# Nanobody mutations against the molybdopterin synthase sulfur carrier subunit

The target is the molybdopterin synthase sulfur carrier subunit from Neptunomonas.

Target sequence: MIQLVFFASVREQLGRSEYQVAHCGGITVDELLTLVAQELGENAANLFADANLLVAINQEMAARTDKVNDSDEVAVFPPVTGG

Starting nanobody, numbered sequentially along the chain: QVQLVESGGGPVEAGGSLRLSCAASGRTFDYQSMAWFRQAPGKEREFLSVLNWRDGSTSIADSVKGRFTMSRDPAKITVYLQMNGLKPEDTAVYYCAAGYLLLLSRGGVNDAAADWGQGTQVTVSS

Predicted structure:
Amino acid sequence: MIQLVFFASVREQLGRSEYQVAHCGGITVDELLTLVAQELGENAANLFADANLLVAINQEMAARTDKVNDSDEVAVFPPVTGG
Amino acid sequence: QVQLVESGGGPVEAGGSLRLSCAASGRTFDYQSMAWFRQAPGKEREFLSVLNWRDGSTSIADSVKGRFTMSRDPAKITVYLQMNGLKPEDTAVYYCAAGYLLLLSRGGVNDAAADWGQGTQVTVSS
């Protein structure tokens, strides 16, 4: 199972701070977010398509091309902006 | 319109084994995940295992790792839960679920677009 957590405007736009994903891993962060968007709908798909969003795996900054394993925690959050 | 039919439940003595089956049927089966859950009396539904239909990989919850294993027969669109070393605390209704991606919210399994079976009772006597 993978834990998916959202912060700041990502959490606010989704209306939730987290999901537990019943998945075995072995996919990239980008593949994970694509699958999640298919479940949550077009608003999530548009949100996750923002290339400026940052991702972390197990509290370390990651790329969307990095692999997510079973039991990992994936965080999605915006960059800090002035204003 | 996917129907999930669990079978293989029943009474069993502690230390025994059971194999549960969940067969999927319906006009369209394009789901990527099938999973097993259980619900004991007075408790919330507990995740046990998930299988990725694309490659057959599985993930097992720590609480049952080493005793339970999940497998599939892709020709029959069926998943199995092999349960060994059963204990009285394994007594529960066991549910099969299927969906594109099974998302679990805190406090329950109110996930979008998941289909659920009716459940099969497993009763482990001491």

All structures and binding effects described here are computed predictions, not measurements.

## Step 1: L104Y + S105M

What do larger side chains do at these CDR3 positions? The pair is predicted to destabilize the complex relative to the starting design, which remains the parent. L104 packs against target M1 and Q20 and shares a backbone hydrogen bond with Q20, while S105 only grazes target R16. The variant has no reliable pose. Tyrosine may crowd the strand, but methionine could also be responsible.

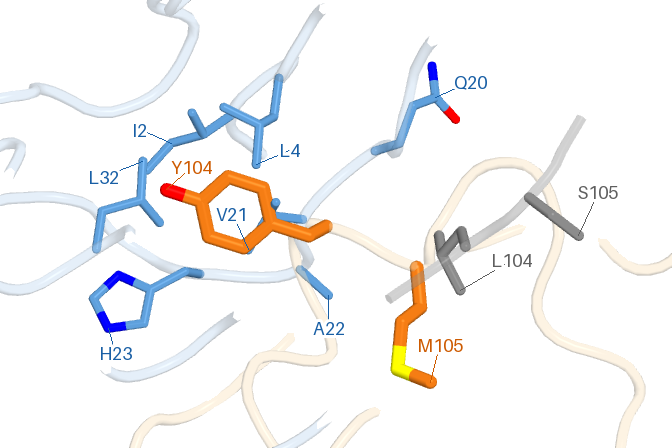
L104Y + S105M on the parent's pose near target Q20, V21 and A22, with old side chains gray, new ones orange and target residues blue. The close-ups each come from a single predicted structure, whose polar contacts are dashed; the discussion ignores those that don't recur across predictions.

## Step 2: Y100F + S105E

What if CDR3 loses a hydroxyl at 100 and gains an acid at 105? Predicted stability is about unchanged, so the parent stays. Y100 only brushes target E39, whereas F100 packs on L35 and Q38 in the target helix. E105 lies against target R16 and Y19 and forms a salt bridge with R16. These added contacts bring no evident net gain.

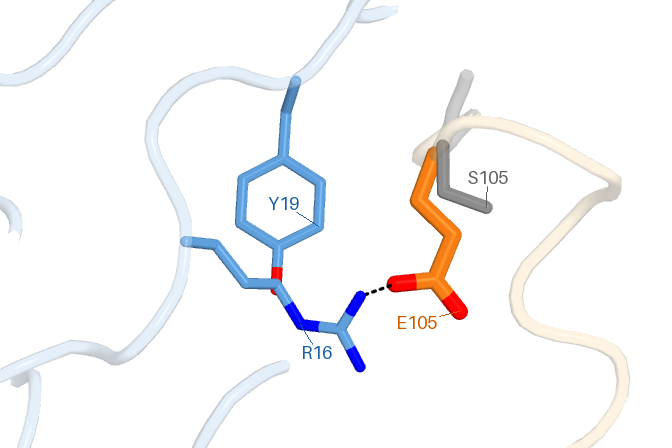
S105E beside target R16 and Y19.

## Step 3: V50Y + Y100H

How do tyrosine in CDR2 and histidine in CDR3 fare? Together they are predicted to destabilize the complex greatly, and neither is kept. V50 rests on target A22 and H23, while Y100 has little contact. The variant cannot be placed with confidence. A large ring may not fit the valine's space, though histidine's share is unknown.

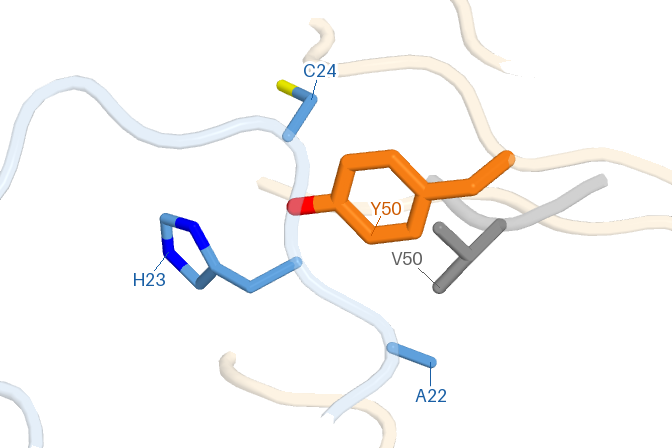
V50Y near target A22, H23 and C24.

## Step 4: R106K

Can lysine stand in for arginine in CDR3? The swap is predicted to leave stability much the same, and the parent is retained. R106 forms a salt bridge with target E18; K106 touches E18 without that bridge. A long, positively charged side chain therefore seems sufficient here.

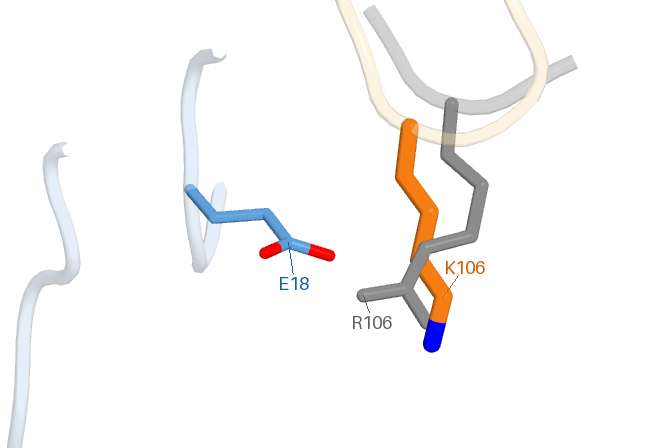
R106K beside target E18.

## Step 5: L51F + L102T

What follows from replacing a leucine in each of CDR2 and CDR3? A large destabilization is predicted, so both leucines stay. L51 scarcely reaches target C24, and L102 shares a backbone hydrogen bond with target A22. No dependable pose emerges. Threonine may alter the loop's shape, or phenylalanine may disturb the nanobody's own packing.

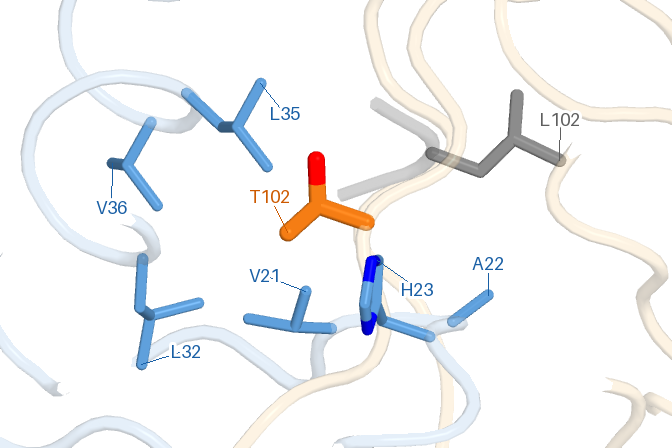
L102T on the parent's pose near target V21, A22 and H23.

## Step 6: V50E

How does a charge at this CDR2 position affect the complex? Glutamate is predicted to destabilize it and is dropped. The parent's valine packs on target A22 and H23, while the variant's placement is uncertain. Partly burying a carboxylate costs hydration, which suggests that this spot suits a compact, nonpolar group.

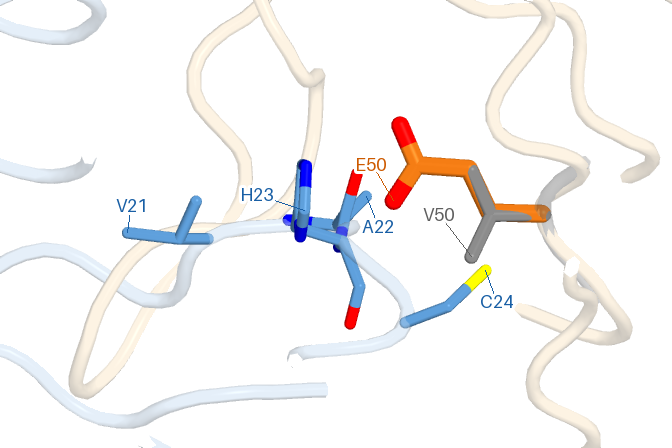
V50E on the parent's pose near target A22, H23 and C24.

## Step 7: L102G

Does the side chain matter where CDR3 binds through its backbone? Removing it is predicted to destabilize the complex, so L102 remains. Glycine could in principle keep the hydrogen bond to target A22, yet the variant has no trustworthy pose. Leucine may help hold the backbone in position, whereas glycine makes it more flexible.

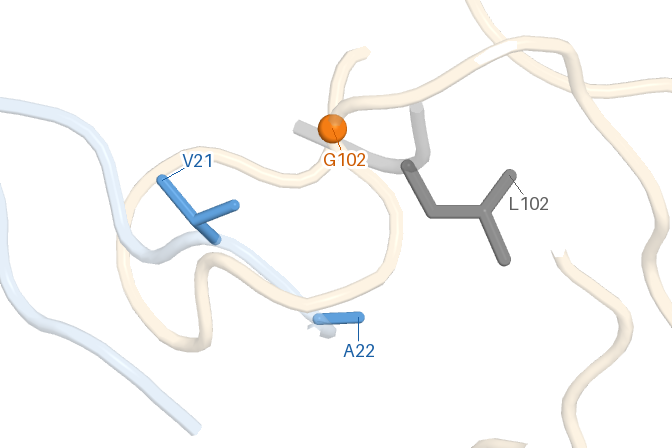
L102G on the parent's pose near target V21 and A22.

## Step 8: L104T

What does a smaller, polar residue do at CDR3 position 104? The complex is predicted to be destabilized, and the parent is unchanged. L104 covers target M1 and Q20 while pairing with the Q20 backbone. The variant's contacts cannot be established, but threonine probably offers too little nonpolar reach to replace that packing.

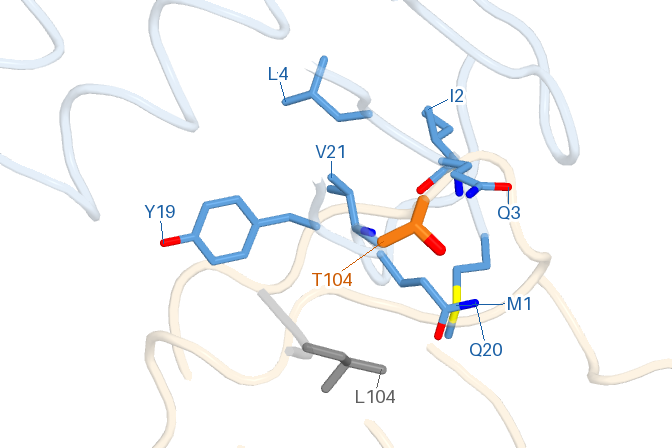
L104T on the parent's pose near target M1, Y19 and Q20.

## Step 9: T58N + S59I

What happens when these CDR2 neighbors lose their hydroxyls? The mutations are predicted to destabilize the complex severely and are discarded. T58 merely skims target C24. S59 packs on C24 and hydrogen-bonds to target D70 and the M1 backbone. Isoleucine's side chain cannot form such bonds, a plausible cause, although the variant has no clear pose and T58N may contribute.

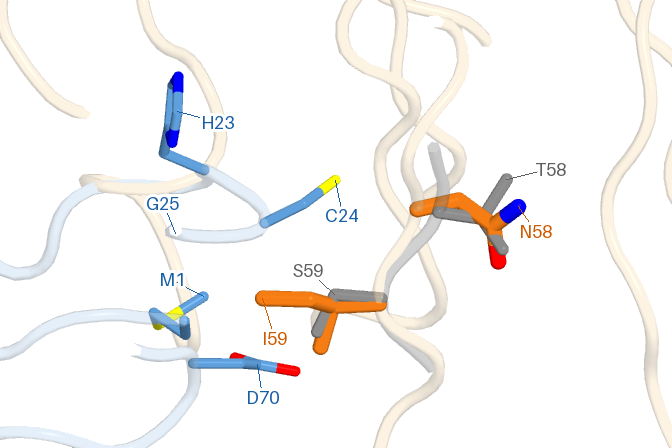
T58N + S59I on the parent's pose near target M1, C24 and D70.

## Step 10: S105D

How does a short acid fare at CDR3 position 105? S105D is predicted to stabilize the complex, and this variant becomes the parent. Both serine and aspartate barely reach target R16, so direct contacts do not explain the gain. Attraction to the arginine is possible, though the salt bridge from glutamate in step 2 came with no net benefit.

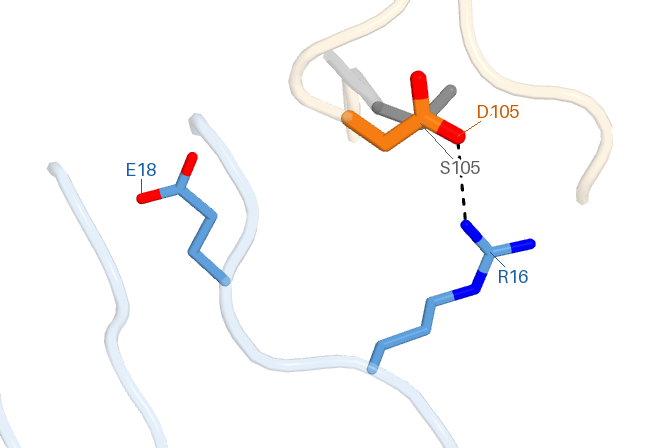
S105D near target R16 and E18.

## Step 11: L103M + D105T + R106Y

What if CDR3 trades a leucine for methionine and gives up two charges? The combination is predicted to destabilize the complex greatly, leaving the parent in place. L103 nestles between strand residues Y19 and V21 and helix residues V36, E39 and L40 of the target. D105 lies near target R16, and R106 pairs with target E18. With no credible pose, altered packing and lost charges cannot be separated.

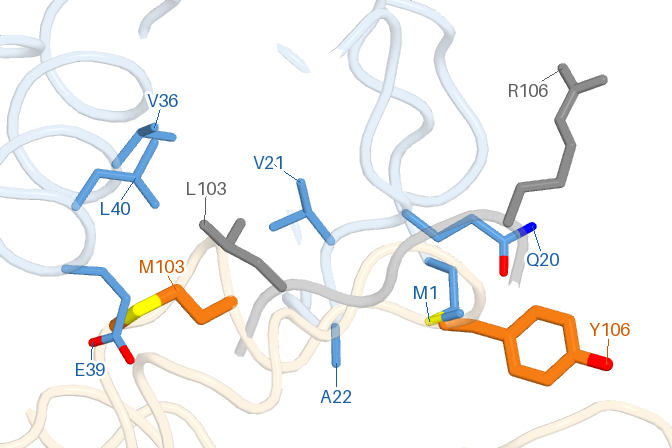
L103M and R106Y on the parent's pose, with target V21, V36, E39 and L40.

## Step 12: L101R + L104A + A114K

How does CDR3 respond to two added positive charges and a shortened side chain? The prediction is a strongly destabilized complex, and the set is dropped. L101 packs on target V21, H23, L35 and V36, and its backbone bonds to target E39. L104 covers target M1 and Q20; A114 has no lasting contact. The variant's pose is unresolved, but arginine in a largely nonpolar site and alanine's reduced packing are both likely costs.

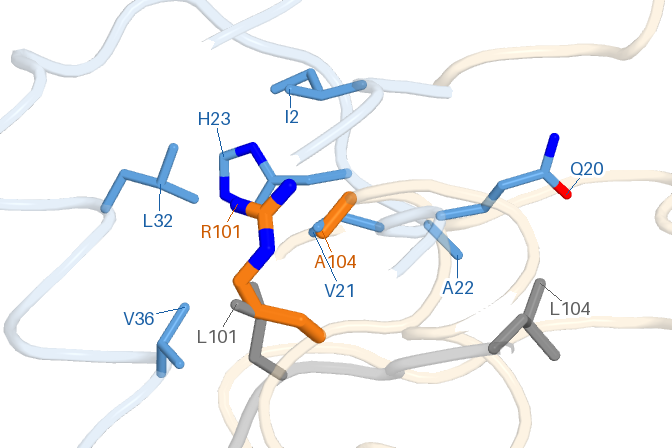
L101R and L104A on the parent's pose near target Q20, V21, H23 and V36.

## Step 13: G99K + L102M + L103I

What comes of adding lysine and exchanging two hydrophobic residues in CDR3? Together they are predicted to destabilize the complex, so the parent stands. K99 forms a salt bridge with target E39, which glycine hardly touches. M102 keeps the backbone bond to target A22 but loses packing there, and I103 loses target V21.

Elsewhere, nanobody S59 gains a bond to the target M1 backbone and Y100 packs on target L35, while framework F47 loses target A22. The lost packing around V21 and A22 may outweigh the gains.

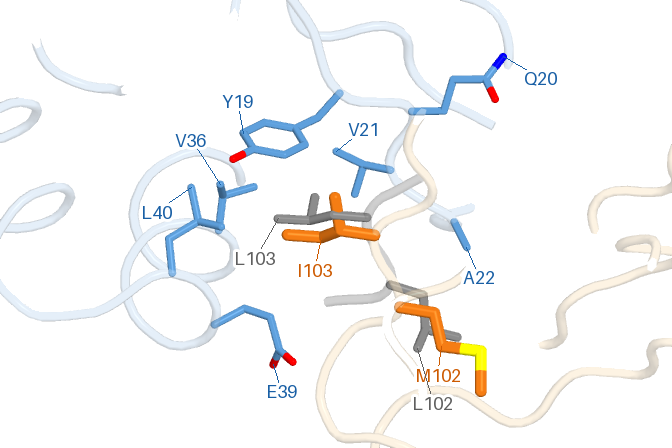
L102M and L103I near target Y19, V21, A22 and V36.

## Step 14: R106G

What if CDR3 position 106 has no side chain? This mutation alone is predicted to destabilize the complex sharply, and arginine stays. Glycine cannot form the salt bridge with target E18, and no convincing pose results. Since lysine is tolerated without that bridge, the loss may reflect missing charge or a looser loop.

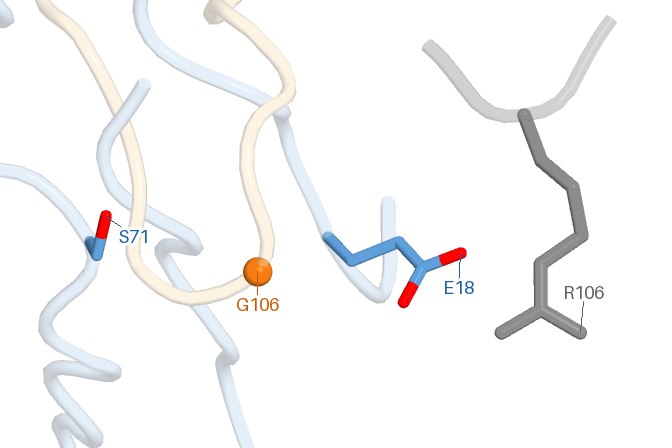
R106G on the parent's pose near target E18 and S71.

## Step 15: L101I + R106K + A113L

How do two conservative swaps and a larger hydrophobic residue in CDR3 combine? They are predicted to stabilize the complex, and all three enter the parent. I101 retains packing on target V21, H23, L35 and V36, and packs on target E39 in place of the backbone bond. L103 loses its E39 contact. K106 gives up the salt bridge, only brushing target R16 and E18. A113 grazes target E39, while L113 also lightly reaches target Y19 and L40.

R106K alone was neutral in step 4, so a better fit against the helix may be responsible, but neither hydrophobic mutation is isolated.

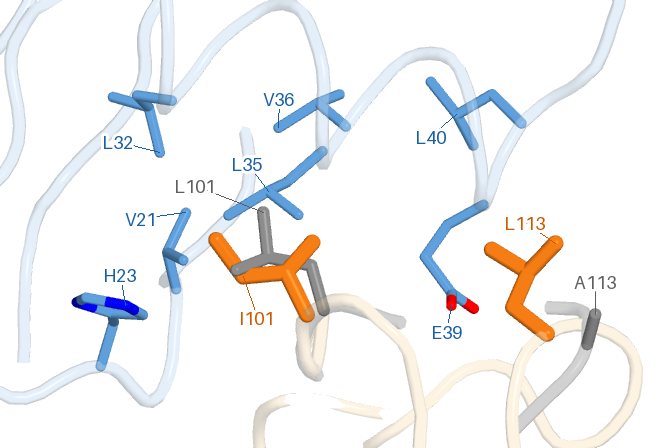
L101I and A113L near target V21, L35, V36, E39 and L40.

## Step 16: I101L + D105S + D111G

What do two reversions and a new glycine do in CDR3? They are predicted to destabilize the complex markedly and are not carried forward. In the parent, I101 packs between the target's strand and helix, D105 now forms a salt bridge with target R16, and D111 has no steady target contact. The variant lacks a reliable pose. Undoing earlier changes may matter, as may D111's possible role in shaping the loop.

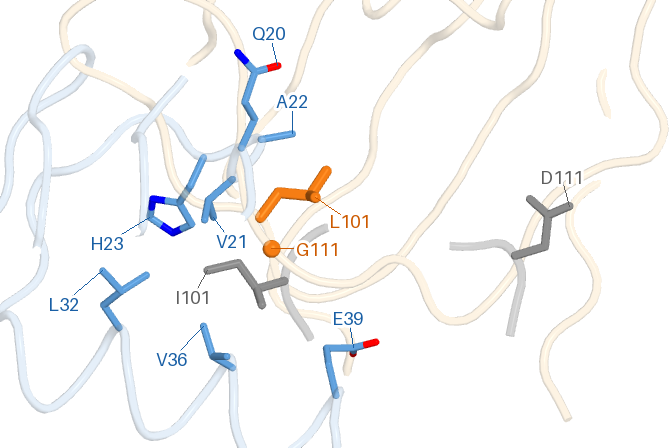
I101L and D111G on the parent's pose, with target V21, H23, V36 and E39.

## Step 17: N52D + D105V

What if CDR2 gains an acid while CDR3 exchanges one for valine? The pair is predicted to stabilize the complex and becomes the parent. D52, like asparagine, only skims target H23 and C24. V105 loses the salt bridge but packs on target R16 and Y19, and L102 gains packing on target A22. Nonpolar contact may compensate for the lost charge pair, although N52D could contribute too.

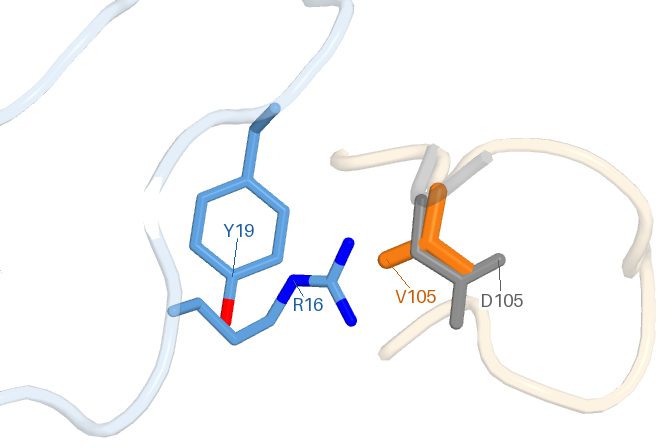
D105V beside target R16 and Y19.

## Step 18: Y100H + I101K + L104N

How does a more polar CDR3 fare? Substantial destabilization is predicted, and the parent is kept. Y100 now packs on target Q38 and E39, with a backbone bond to E39. I101 contacts target V21, H23, L35 and V36, and L104 covers target M1 and Q20. The variant cannot be positioned reliably; polar replacements probably suit this packing poorly, though their separate effects are unknown.

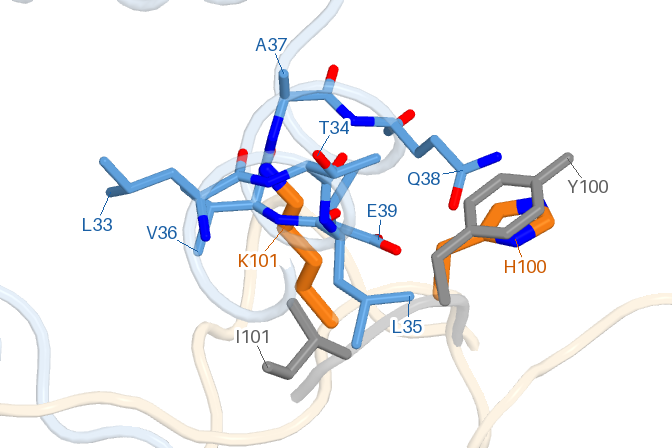
Y100H and I101K on the parent's pose near target L35, V36, Q38 and E39.

## Step 19: S57W + G99R

What happens when small residues in CDR2 and CDR3 become large? The complex is predicted to be heavily destabilized, so neither mutation stays. S57 barely meets target C24, and G99 barely meets target E39. The variant has no dependable pose, and these faint contacts do not explain the result. Crowding or a changed loop shape is possible.

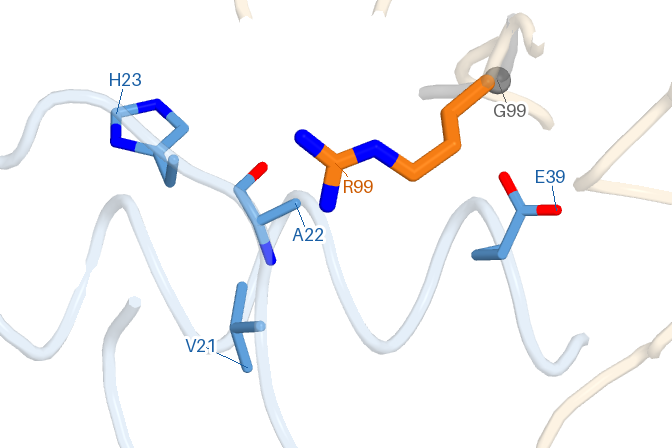
G99R on the parent's pose near target A22, H23 and E39.

## The resulting design

The best design comes from step 17 and carries N52D + L101I + S105V + R106K + A113L. Its complex is predicted to be far more stable than the starting one, with moderate confidence in the modelled interface.

Final sequence: QVQLVESGGGPVEAGGSLRLSCAASGRTFDYQSMAWFRQAPGKEREFLSVLDWRDGSTSIADSVKGRFTMSRDPAKITVYLQMNGLKPEDTAVYYCAAGYILLLVKGGVNDALADWGQGTQVTVSS

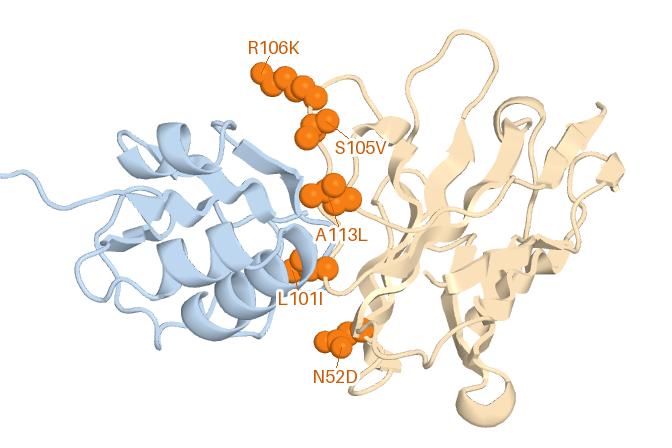
The whole final complex, with the target pale blue, the nanobody pale orange and side chains that differ from the start as orange spheres.

## What this target wants from a binder

The predictions favor a hydrophobic CDR3 lying along the target's strand and against its helix. Nanobody I101 and L103 fill the surface around target V21 and V36, while L102 and L104 pair their backbones with target A22 and Q20. Isoleucine or leucine suits 101, and leucine is favored from 102 to 104. At the edges, nanobody Y100 and L113 pack on the helix around target E39.

Position 105, facing target R16, accepts aspartate or valine, and 106 favors arginine or lysine, though neither needs a salt bridge. Nanobody F47 and a compact, nonpolar V50 cover target A22, while the small hydroxyl of S59 bonds to target D70.

The predictions argue against glycine at 102 or 106, threonine at 104 and glutamate at 50. Less certainly, because these mutations come in combinations, they disfavor positive charge at 101, bulk at 50 or 99, and loss of the hydroxyl at 59. An added salt bridge is no guarantee of a predicted gain, especially when central packing is lost.